# Fitting an antibody to a Rhizobium DUF6894 protein

An exposed strand poses a chemical problem: a binder must cover greasy side chains while satisfying the backbone groups and charges around them. This site, on a DUF6894 family protein from an unclassified Rhizobium, combined such strands with charged loops and helices. All structures and binding outcomes here were computed, and none was measured.

Target sequence: MSFRESHKRLMPFTFHGTADRQPSFRPLMEDKMLFYFNVRSDESFDADDEGIDLPSLEAARREATKSAREMVAELILYDQRIDGMRFEITDEKGNVLSTVPFRDVIKFD

Starting antibody Fv: VH: DVQLQESGPSLVKPSQTLSLTCSVTGDSVTSDSWSWIRKFPGNRLEYMGFVLAGGGTDYNPSLKSRISITRDTSKNQYYLDLNSVTTEDTATYYCANVGLEYWGQGTLVTVSA VL: DIVLTQSPATLSVTPGNSVSLSCRASQSVDKVLHWYQQKSHESPRLLIKYATTLESGIPSRFSGSGSGTDFTLSINSVETEDFGMYFCQQSDEFPYTFGGGTKLEIK

Predicted starting complex, target first:
């Protein structure tokens, strides 16, 4: 399961309709930044070719954390390993701006 | 080779806006994402914010709404504006790429009455 | 904000000896921790990125280790050009932060 697949599952809960147009209502400002959500593991790298416009790096980390939790839950259900999986949140030039290790989204005692 | 050079005033009065320019040579300002960093007296470094290659910006919350980072692609430059300065904004200011691999030489800005 | 605590604040060493500099993070930054050197009147220079990766052009006497919250920069056989300030920096979570620095000086 990729970031795109996980993110799509979250997006339908915020809006119920055909998806060719997103709501553009922003009462204050329209600062949008394009972030890419790559998945890196010990053995593989799954690049995000599309990116998502979000208002800040903090918002990008929140989206990556939500997606990582969903992906970890699926890995657990299918008895799969995490194997050092993490999101690398990048700009369009591939600069890594932040990371979200999948292990870090799991709460233990 | 990419080179960065800061320019601007060395002395700014309290309540004024500190405005600095970073000139980029050896690459286009749109080929990377760029940042401003400052070093206070006493060797404390602060990452101030960045402008992405696509033009989006994000700023350190400690600077709240006082900071603005902008670009001029025709001049191959990017800028720092820091509003309403106080003596606590006295520091050496550096421009760098977002990953801090390339740094300018730094410029000391003193805020004094 | 993630606080990076460097120790010791000052480290006096005779050239030829080896030293280790510590950086501790207030929360895990995984391996997203970088080391910089800054000599007087110069800008910072990247030495090590992602805790362990030596930057091109940096002498092999420099090495880094650690992950999570505890990180170490090691310098084997310190040379006179190594004296100056050393900073750790995390880019795991914005705002990115620096440690307070360790001054490496001649004994």
């Amino acid at each position: 399961m990729s970031f795109r697949e996980s993110h799509k599952r979250l997006m339908p809960f915020t809006f119920h309709g055909t998806a060719d147009r997103q709501p553009s209502f922003r009462p204050l400002m329209e600062d949008k930044m394009l972030f890419y959500f790559n998945v890196r593991s010990d053995e593989s790298f799954d690049a995000d070719d599309e990116g998502i416009d979000l208002p800040s790096l903090e918002a990008a980390r929140r989206e990556a954390t939500k997606s990582a939790r969903e992906m970890v839950a699926e890995l657990i259900l299918y008895d799969q390993r995490i194997d050092g999986m993490r999101f690398e949140i990048t700009d369009e030039k591939g600069n890594v701006l932040s990371t979200v290790p999948f292990r870090d989204v799991i709460k233990f005692d | 080779d990419v080179q960065l050079q800061e320019s601007g005033p060395s002395l700014v009065k309290p309540s004024q806006t500190l405005s600095l320019t970073c000139s980029v040579t050896g690459d286009s300002v749109t080929s990377d994402s760029w940042s401003w960093i400052r070093k206070f007296p006493g060797n404390r470094l602060e990452y101030m914010g960045f402008v992405l290659a696509g033009g989006g910006t994000d700023y350190n919350p400690s600077l709240k709404s006082r900071i603005s980072i902008t670009r001029d692609t025709s001049k191959n430059q990017y800028y720092l504006d820091l509003n309403s300065v106080t003596t606590e904004d006295t520091a050496t200011y550096y421009c760098a790429n977002v990953g801090l691999e390339y740094w300018g030489q730094g410029t000391l800005v003193t805020v004094s009455a | 904000d993630i606080v990076l605590t460097q120790s010791p604040a000052t480290l006096s060493v005779t050239p030829g000896n080896s030293v280790s500099l510590s950086c501790r993070a207030s929360q895990s930054v995984d391996k997203v921790l970088h080391w910089y050197q800054q000599k007087s009147h110069e800008s910072p220079r990247l030495l090590i990125k992602y805790a362990t990766t030596l930057e091109s052009g940096i002498p092999s006497r420099f090495s880094g280790s650690g992950s999570g919250t505890d990180f170490t920069l090691s310098i084997n056989s310190v040379e006179t050009e190594d004296f100056g300030m050393y900073f750790c920096q995390q880019s795991d979570e914005f705002p990115y932060t620096f440690g307070g620095g360790t001054k490496l000086e001649i004994k």

Binder residues are marked HC (heavy chain) or LC (light chain) and numbered sequentially along each chain; unmarked residues belong to the target. Each mutant was built on and compared with the reference, the best design up to that point.

## HC Leu52→Tyr

HC Leu52→Tyr made for a far worse predicted binder. The leucine, in CDR-H2, had rested against Met33, Asp91 and Leu97. The mutant could not be placed reliably, suggesting that the ring was too bulky.

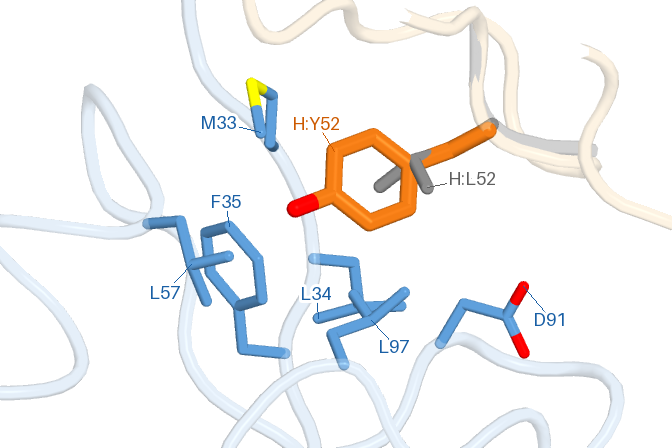
HC Leu52→Tyr overlaid on the earlier pose near Met33, Asp91 and Leu97, with the old side chain gray, the new one orange and target residues blue. Each close-up shows one of several predicted models, with close polar atoms joined by dashes; the text counts only contacts that most of the models share.

## HC Asp32→Asn and HC Leu52→Ile

With HC Asp32→Asn and HC Leu52→Ile, predicted binding suffered. The isoleucine kept the leucine's partners, while the asparagine touched Asn95 without the aspartate's hydrogen bond. That loss may have mattered, but neither replacement was tested alone.

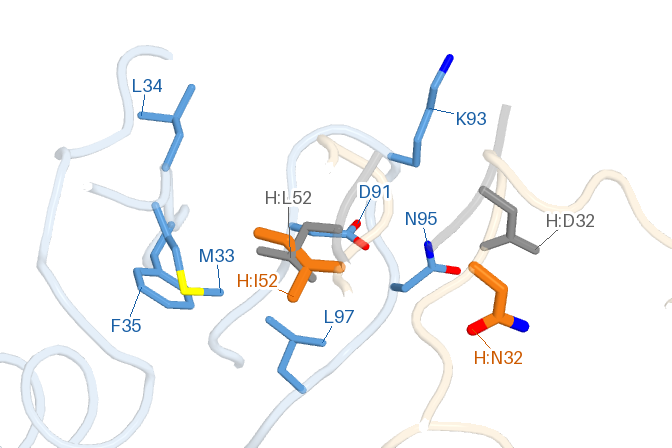
HC Asp32→Asn and HC Leu52→Ile with Met33, Asp91, Asn95 and Leu97.

## HC Ser31→Thr and LC Tyr96→Lys

Once the binder acquired HC Ser31→Thr and LC Tyr96→Lys, the modelled complex was about as stable as before. HC 31 grazed Lys93 either way. The tyrosine, in CDR-L3, had covered Leu97 and hydrogen-bonded to its backbone; lysine bonded to the Val96 backbone instead, perhaps compensating.

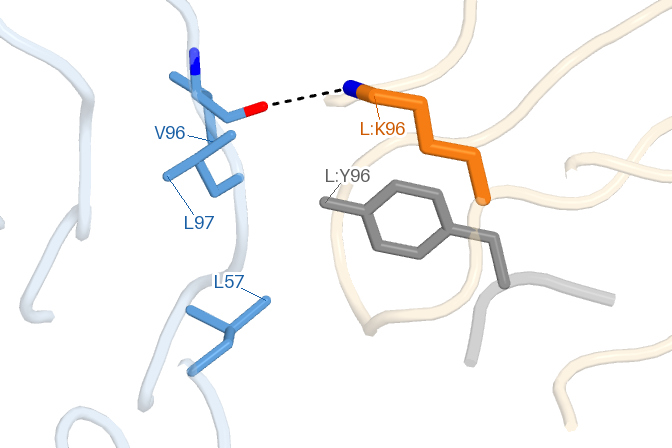
LC Tyr96→Lys beside Val96 and Leu97.

## HC Thr57→Asp and LC Tyr96→Asn

Given HC Thr57→Asp and LC Tyr96→Asn, the antibody was expected to bind far worse. HC 57 remained marginal beside Met33. The asparagine scarcely reached Leu97 and, unlike lysine, offered no substitute backbone bond, a plausible but unisolated cause.

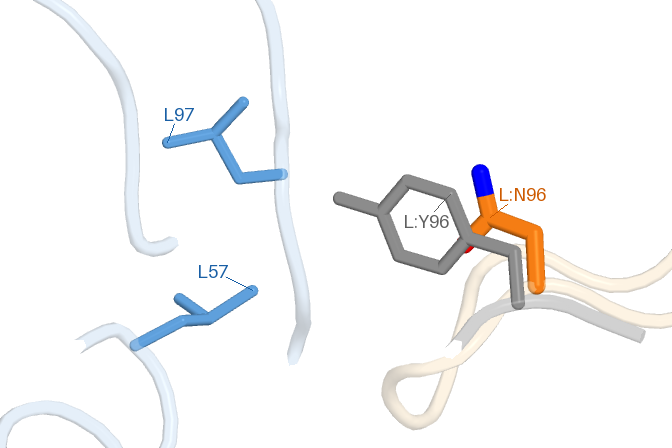
LC Tyr96→Asn near Leu57 and Leu97.

## HC Asp58→Lys

The predicted interface with HC Asp58→Lys was far worse than that of the reference. A hydrogen bond to the Leu57 backbone gave way to a salt bridge with Glu58, and HC Phe50 lost Leu57. The long lysine may have disturbed packing worth more than an exposed ion pair.

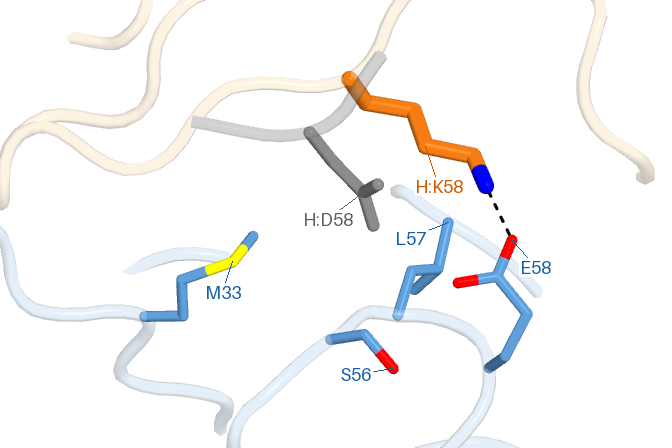
HC Asp58→Lys near Leu57 and Glu58.

## HC Gly56→Pro

For the HC Gly56→Pro mutant, binding probably persisted about unchanged. Glycine had only brushed Met33, whereas proline met Asp31, Lys32, Met33 and Pro55. However, the pose shifted and hydrogen bonds to Asp91 and Asn95 disappeared, apparently offsetting the gain.

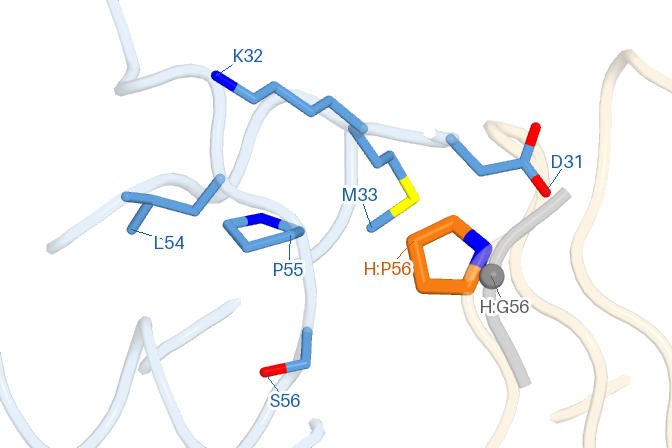
HC Gly56→Pro near Lys32, Met33 and Pro55, with the old binder overlaid on the new pose.

## LC Glu93→Lys

LC Glu93→Lys made for a better predicted binder and was carried forward. It traded a salt bridge with Arg61 for a nearby like charge, so local chemistry did not explain the gain. Elsewhere, HC Asp32 paired with Lys93 and HC Leu52 reached Phe35, but both contacts had also appeared in mutants that did not improve.

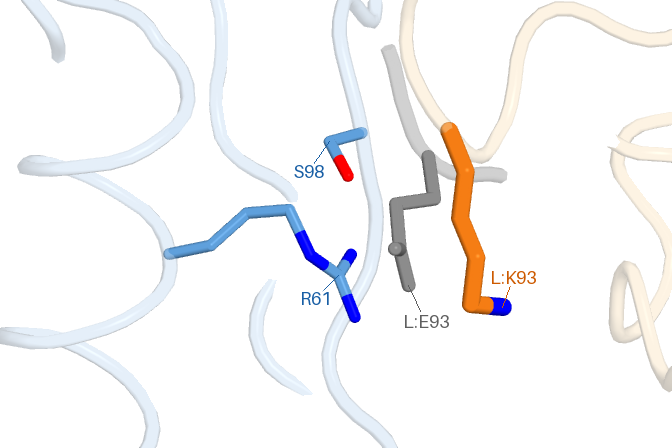
LC Glu93→Lys beside Arg61 and Ser98.

## HC Asp58→Ser and LC Ser91→Asn

With HC Asp58→Ser and LC Ser91→Asn, predicted binding improved, and both entered the reference. HC 58 gave up its bond to the Leu57 backbone, while LC 91, previously just skimming the strand, gained one to the Val96 backbone. Asparagine's longer reach may have helped, though the credit could not be divided.

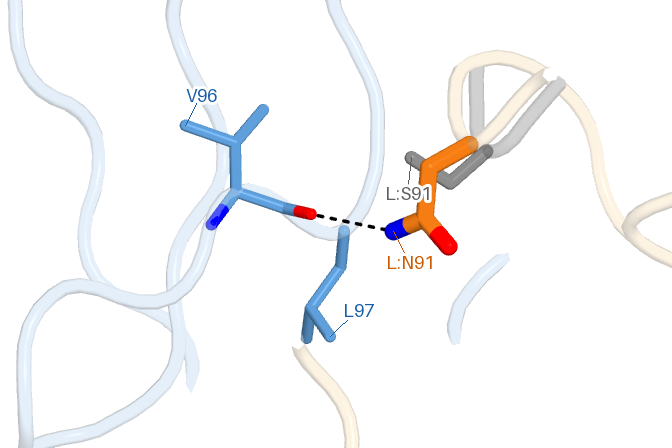
LC Ser91→Asn beside Val96 and Leu97.

## LC Phe94→Tyr

After the binder acquired LC Phe94→Tyr, the modelled complex was less stable. Tyrosine lay more fully against Leu57, but HC Gly54 and HC Gly56 lost backbone bonds to Lys32, and LC Asp92 lost one to Thr99. In this setting, the hydroxyl may have nudged the fit.

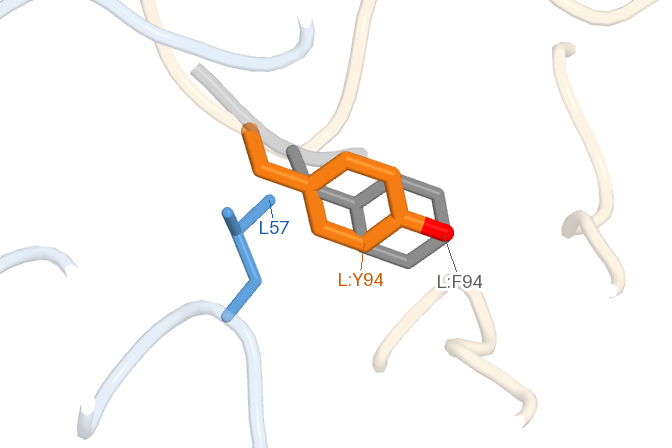
LC Phe94→Tyr beside Leu57.

## HC Asn97→Gln

Given HC Asn97→Gln, the antibody was expected to bind far worse. No dependable pose emerged, although the asparagine had hardly touched Asn95. The contacts did not explain this; the residue may have supported the short CDR-H3 loop.

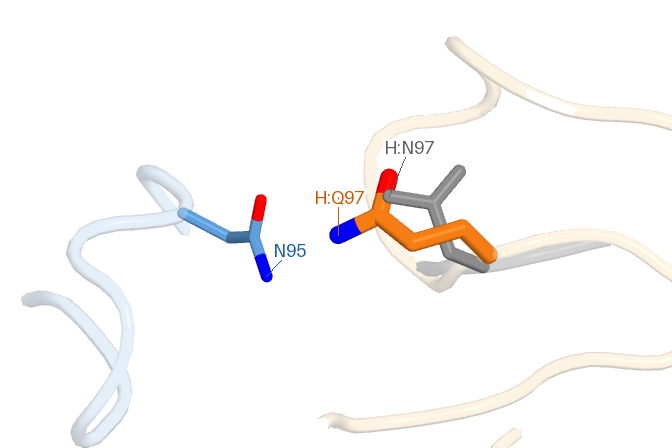
HC Asn97→Gln near Asn95, overlaid on the earlier pose.

## HC Ser33→Gly and HC Gly56→Glu

The predicted interface with HC Ser33→Gly and HC Gly56→Glu fell far below that of the reference. Removing the serine hydroxyl removed a hydrogen bond to Asp91. The glutamate leaned on Pro55, and glycine's backbone bond to Lys32 vanished. Either loss could have contributed.

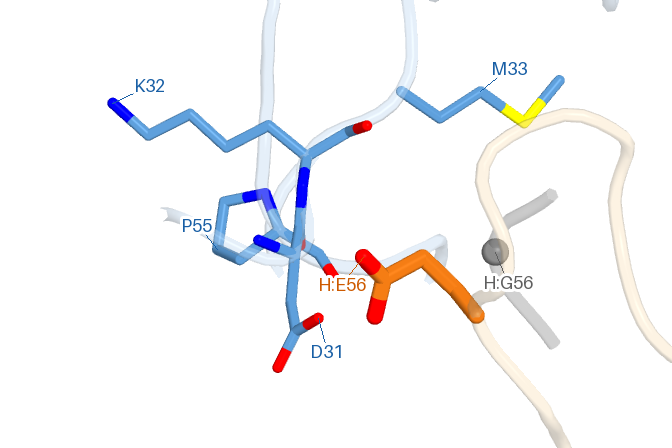
HC Gly56→Glu near Lys32 and Pro55.

## HC Gly56→Asp and LC Tyr96→Phe

For the mutant with HC Gly56→Asp and LC Tyr96→Phe, binding probably deteriorated sharply. The pose shifted, with the aspartate touching Ser56 and bonding to the backbone of Leu57 instead of Lys32. Phenylalanine, lacking a hydroxyl, lost the bond to the Leu97 backbone. Again, either replacement could have been responsible.

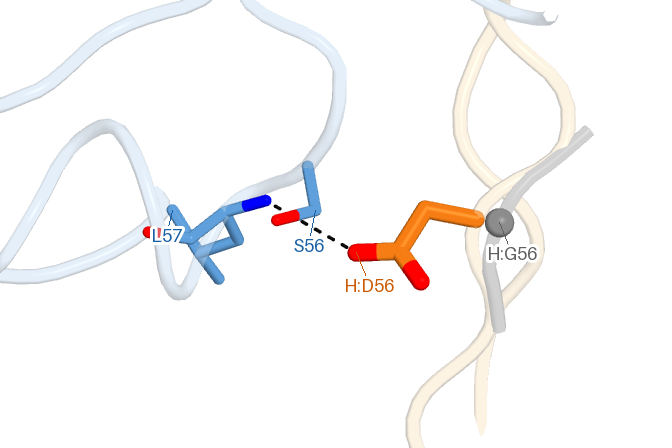
HC Gly56→Asp near Ser56 and Leu57, with the old binder overlaid on the new pose.

## LC Asp92→Phe

LC Asp92→Phe made for a better predicted binder and joined the reference. The aspartate had hydrogen-bonded to Thr99. Phenylalanine instead lay across Thr99 and Pro101, while its backbone bonded to Arg61, Ser98 and Thr99. Covering the threonine methyl and proline ring plausibly paid better than a polar bond competing with water.

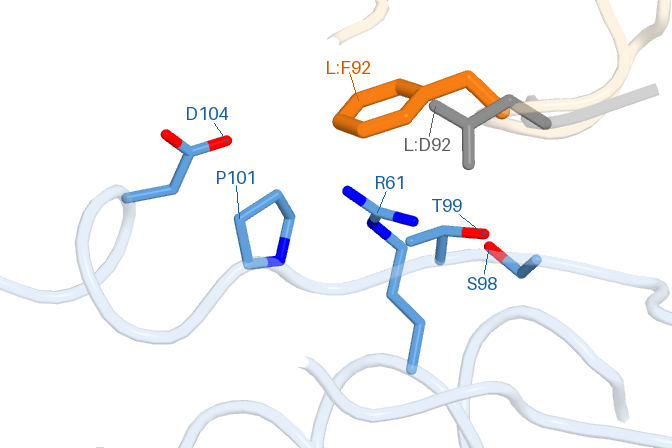
LC Asp92→Phe with Arg61, Ser98, Thr99 and Pro101.

## HC Gly56→Tyr and LC Phe92→Tyr

With HC Gly56→Tyr and LC Phe92→Tyr, predicted binding suffered greatly. LC Tyr92 kept the ring's packing and bonded to Asp104, but lost the bond to Arg61. Where glycine had made little contact, HC Tyr56 met Met33, Phe35, Ser56 and Leu57. HC Phe50 and LC Phe94 both lost Leu57, suggesting crowding, though neither tyrosine was tested alone.

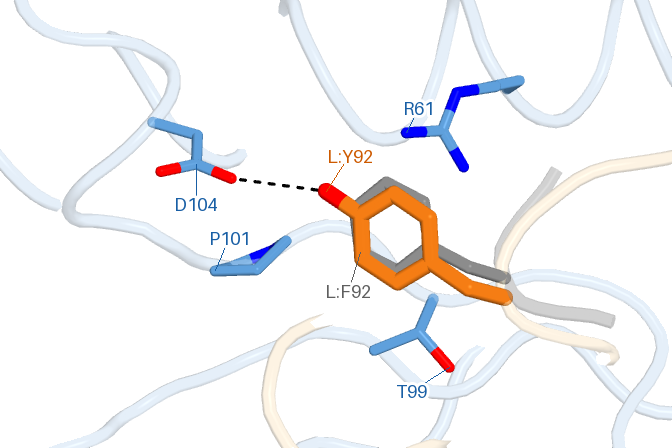
LC Phe92→Tyr near Thr99, Pro101 and Asp104.

## HC Ala53→Val and LC Phe94→Tyr

Once the binder acquired HC Ala53→Val and LC Phe94→Tyr, the modelled complex remained about as stable. Valine made fuller contact with Glu92, and either ring covered Leu57. The tyrosine's earlier cost may have been offset by valine or absent in this newer reference.

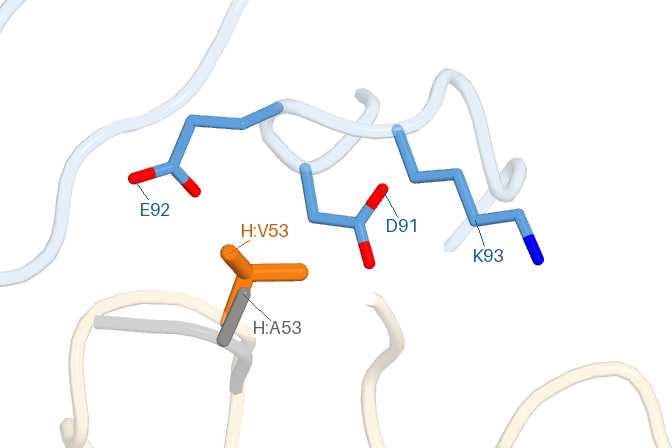
HC Ala53→Val beside Glu92.

## LC Asp30→Gly

Given LC Asp30→Gly, the antibody was expected to bind much as before. This CDR-L1 position lost its contact with Pro101, which perhaps mattered little because LC Phe92 also covered the proline.

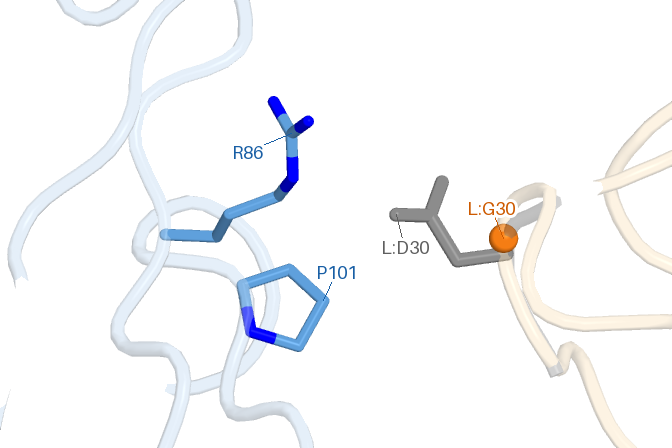
LC Asp30→Gly near Arg86 and Pro101.

## HC Phe50→Leu

The predicted interface with HC Phe50→Leu roughly equalled that of the reference. The smaller side chain no longer reached Leu57, while HC Leu52 regained Leu97. One hydrophobic contact may have stood in for another.

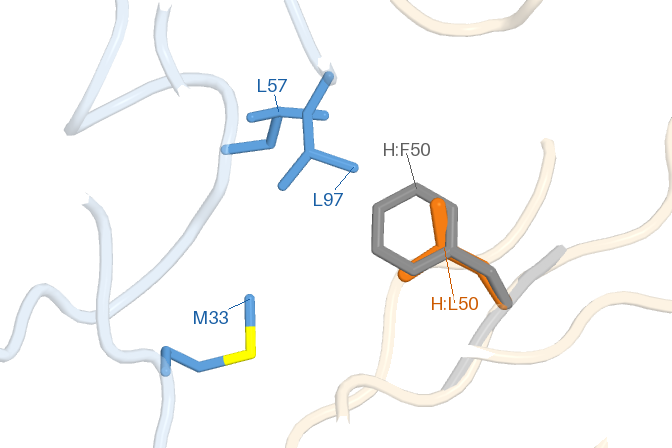
HC Phe50→Leu near Leu57 and Leu97.

## HC Leu52→Val and LC Asp30→Ile

For the mutant with HC Leu52→Val and LC Asp30→Ile, binding probably stayed about the same. Valine kept Met33 but lost Phe35, and isoleucine touched Pro101 as aspartate had. HC 52 thus seemed to tolerate shrinking better than enlargement.

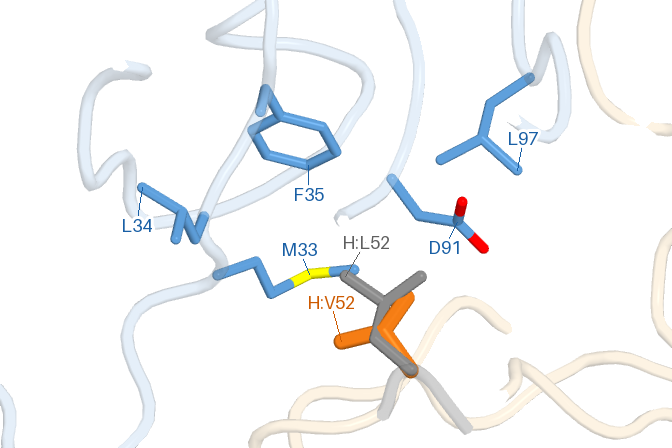
HC Leu52→Val near Met33 and Phe35.

## The best design

The best design carried HC Asp58→Ser, LC Ser91→Asn, LC Asp92→Phe and LC Glu93→Lys. It was predicted to bind far better than the starting antibody, with a confidently modelled interface.

Final sequence: VH: DVQLQESGPSLVKPSQTLSLTCSVTGDSVTSDSWSWIRKFPGNRLEYMGFVLAGGGTSYNPSLKSRISITRDTSKNQYYLDLNSVTTEDTATYYCANVGLEYWGQGTLVTVSA VL: DIVLTQSPATLSVTPGNSVSLSCRASQSVDKVLHWYQQKSHESPRLLIKYATTLESGIPSRFSGSGSGTDFTLSINSVETEDFGMYFCQQNFKFPYTFGGGTKLEIK

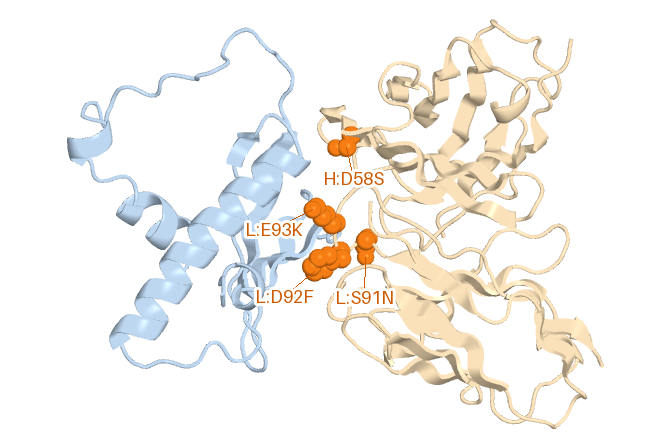
The final complex, with the target pale blue, the binder pale orange and side chains differing from the start as orange spheres.

## What the target wanted from a binder

The predictions favored a CDR-L3 that followed the strand from Val96 to Pro101. Phenylalanine at LC 92 covered Thr99 and Pro101, while hydrogen-bond donors at LC 91 and LC 96, here asparagine and tyrosine, reached the target's backbone. Lysine at LC 93 was preferred to glutamate despite nearby Arg61, for unclear reasons.

Around that core, the favored design kept a modest aliphatic residue at HC 52 against Met33, phenylalanine at LC 94 against Leu57, and HC Val98 against Leu97. HC Asp32 and HC Ser33 supplied polar partners for Lys93, Asn95 and Asp91. LC 30 and HC 50 tolerated the replacements tried.

The predictions argued against tyrosine at HC 52, lysine at HC 58 and glutamine at HC 97. Acidic or aromatic residues at HC 56, and residues at LC 96 that missed the backbone bond, were also suspect, though tested only in pairs. Added contacts alone were no guide to better predicted binding, since they often came at the expense of existing ones.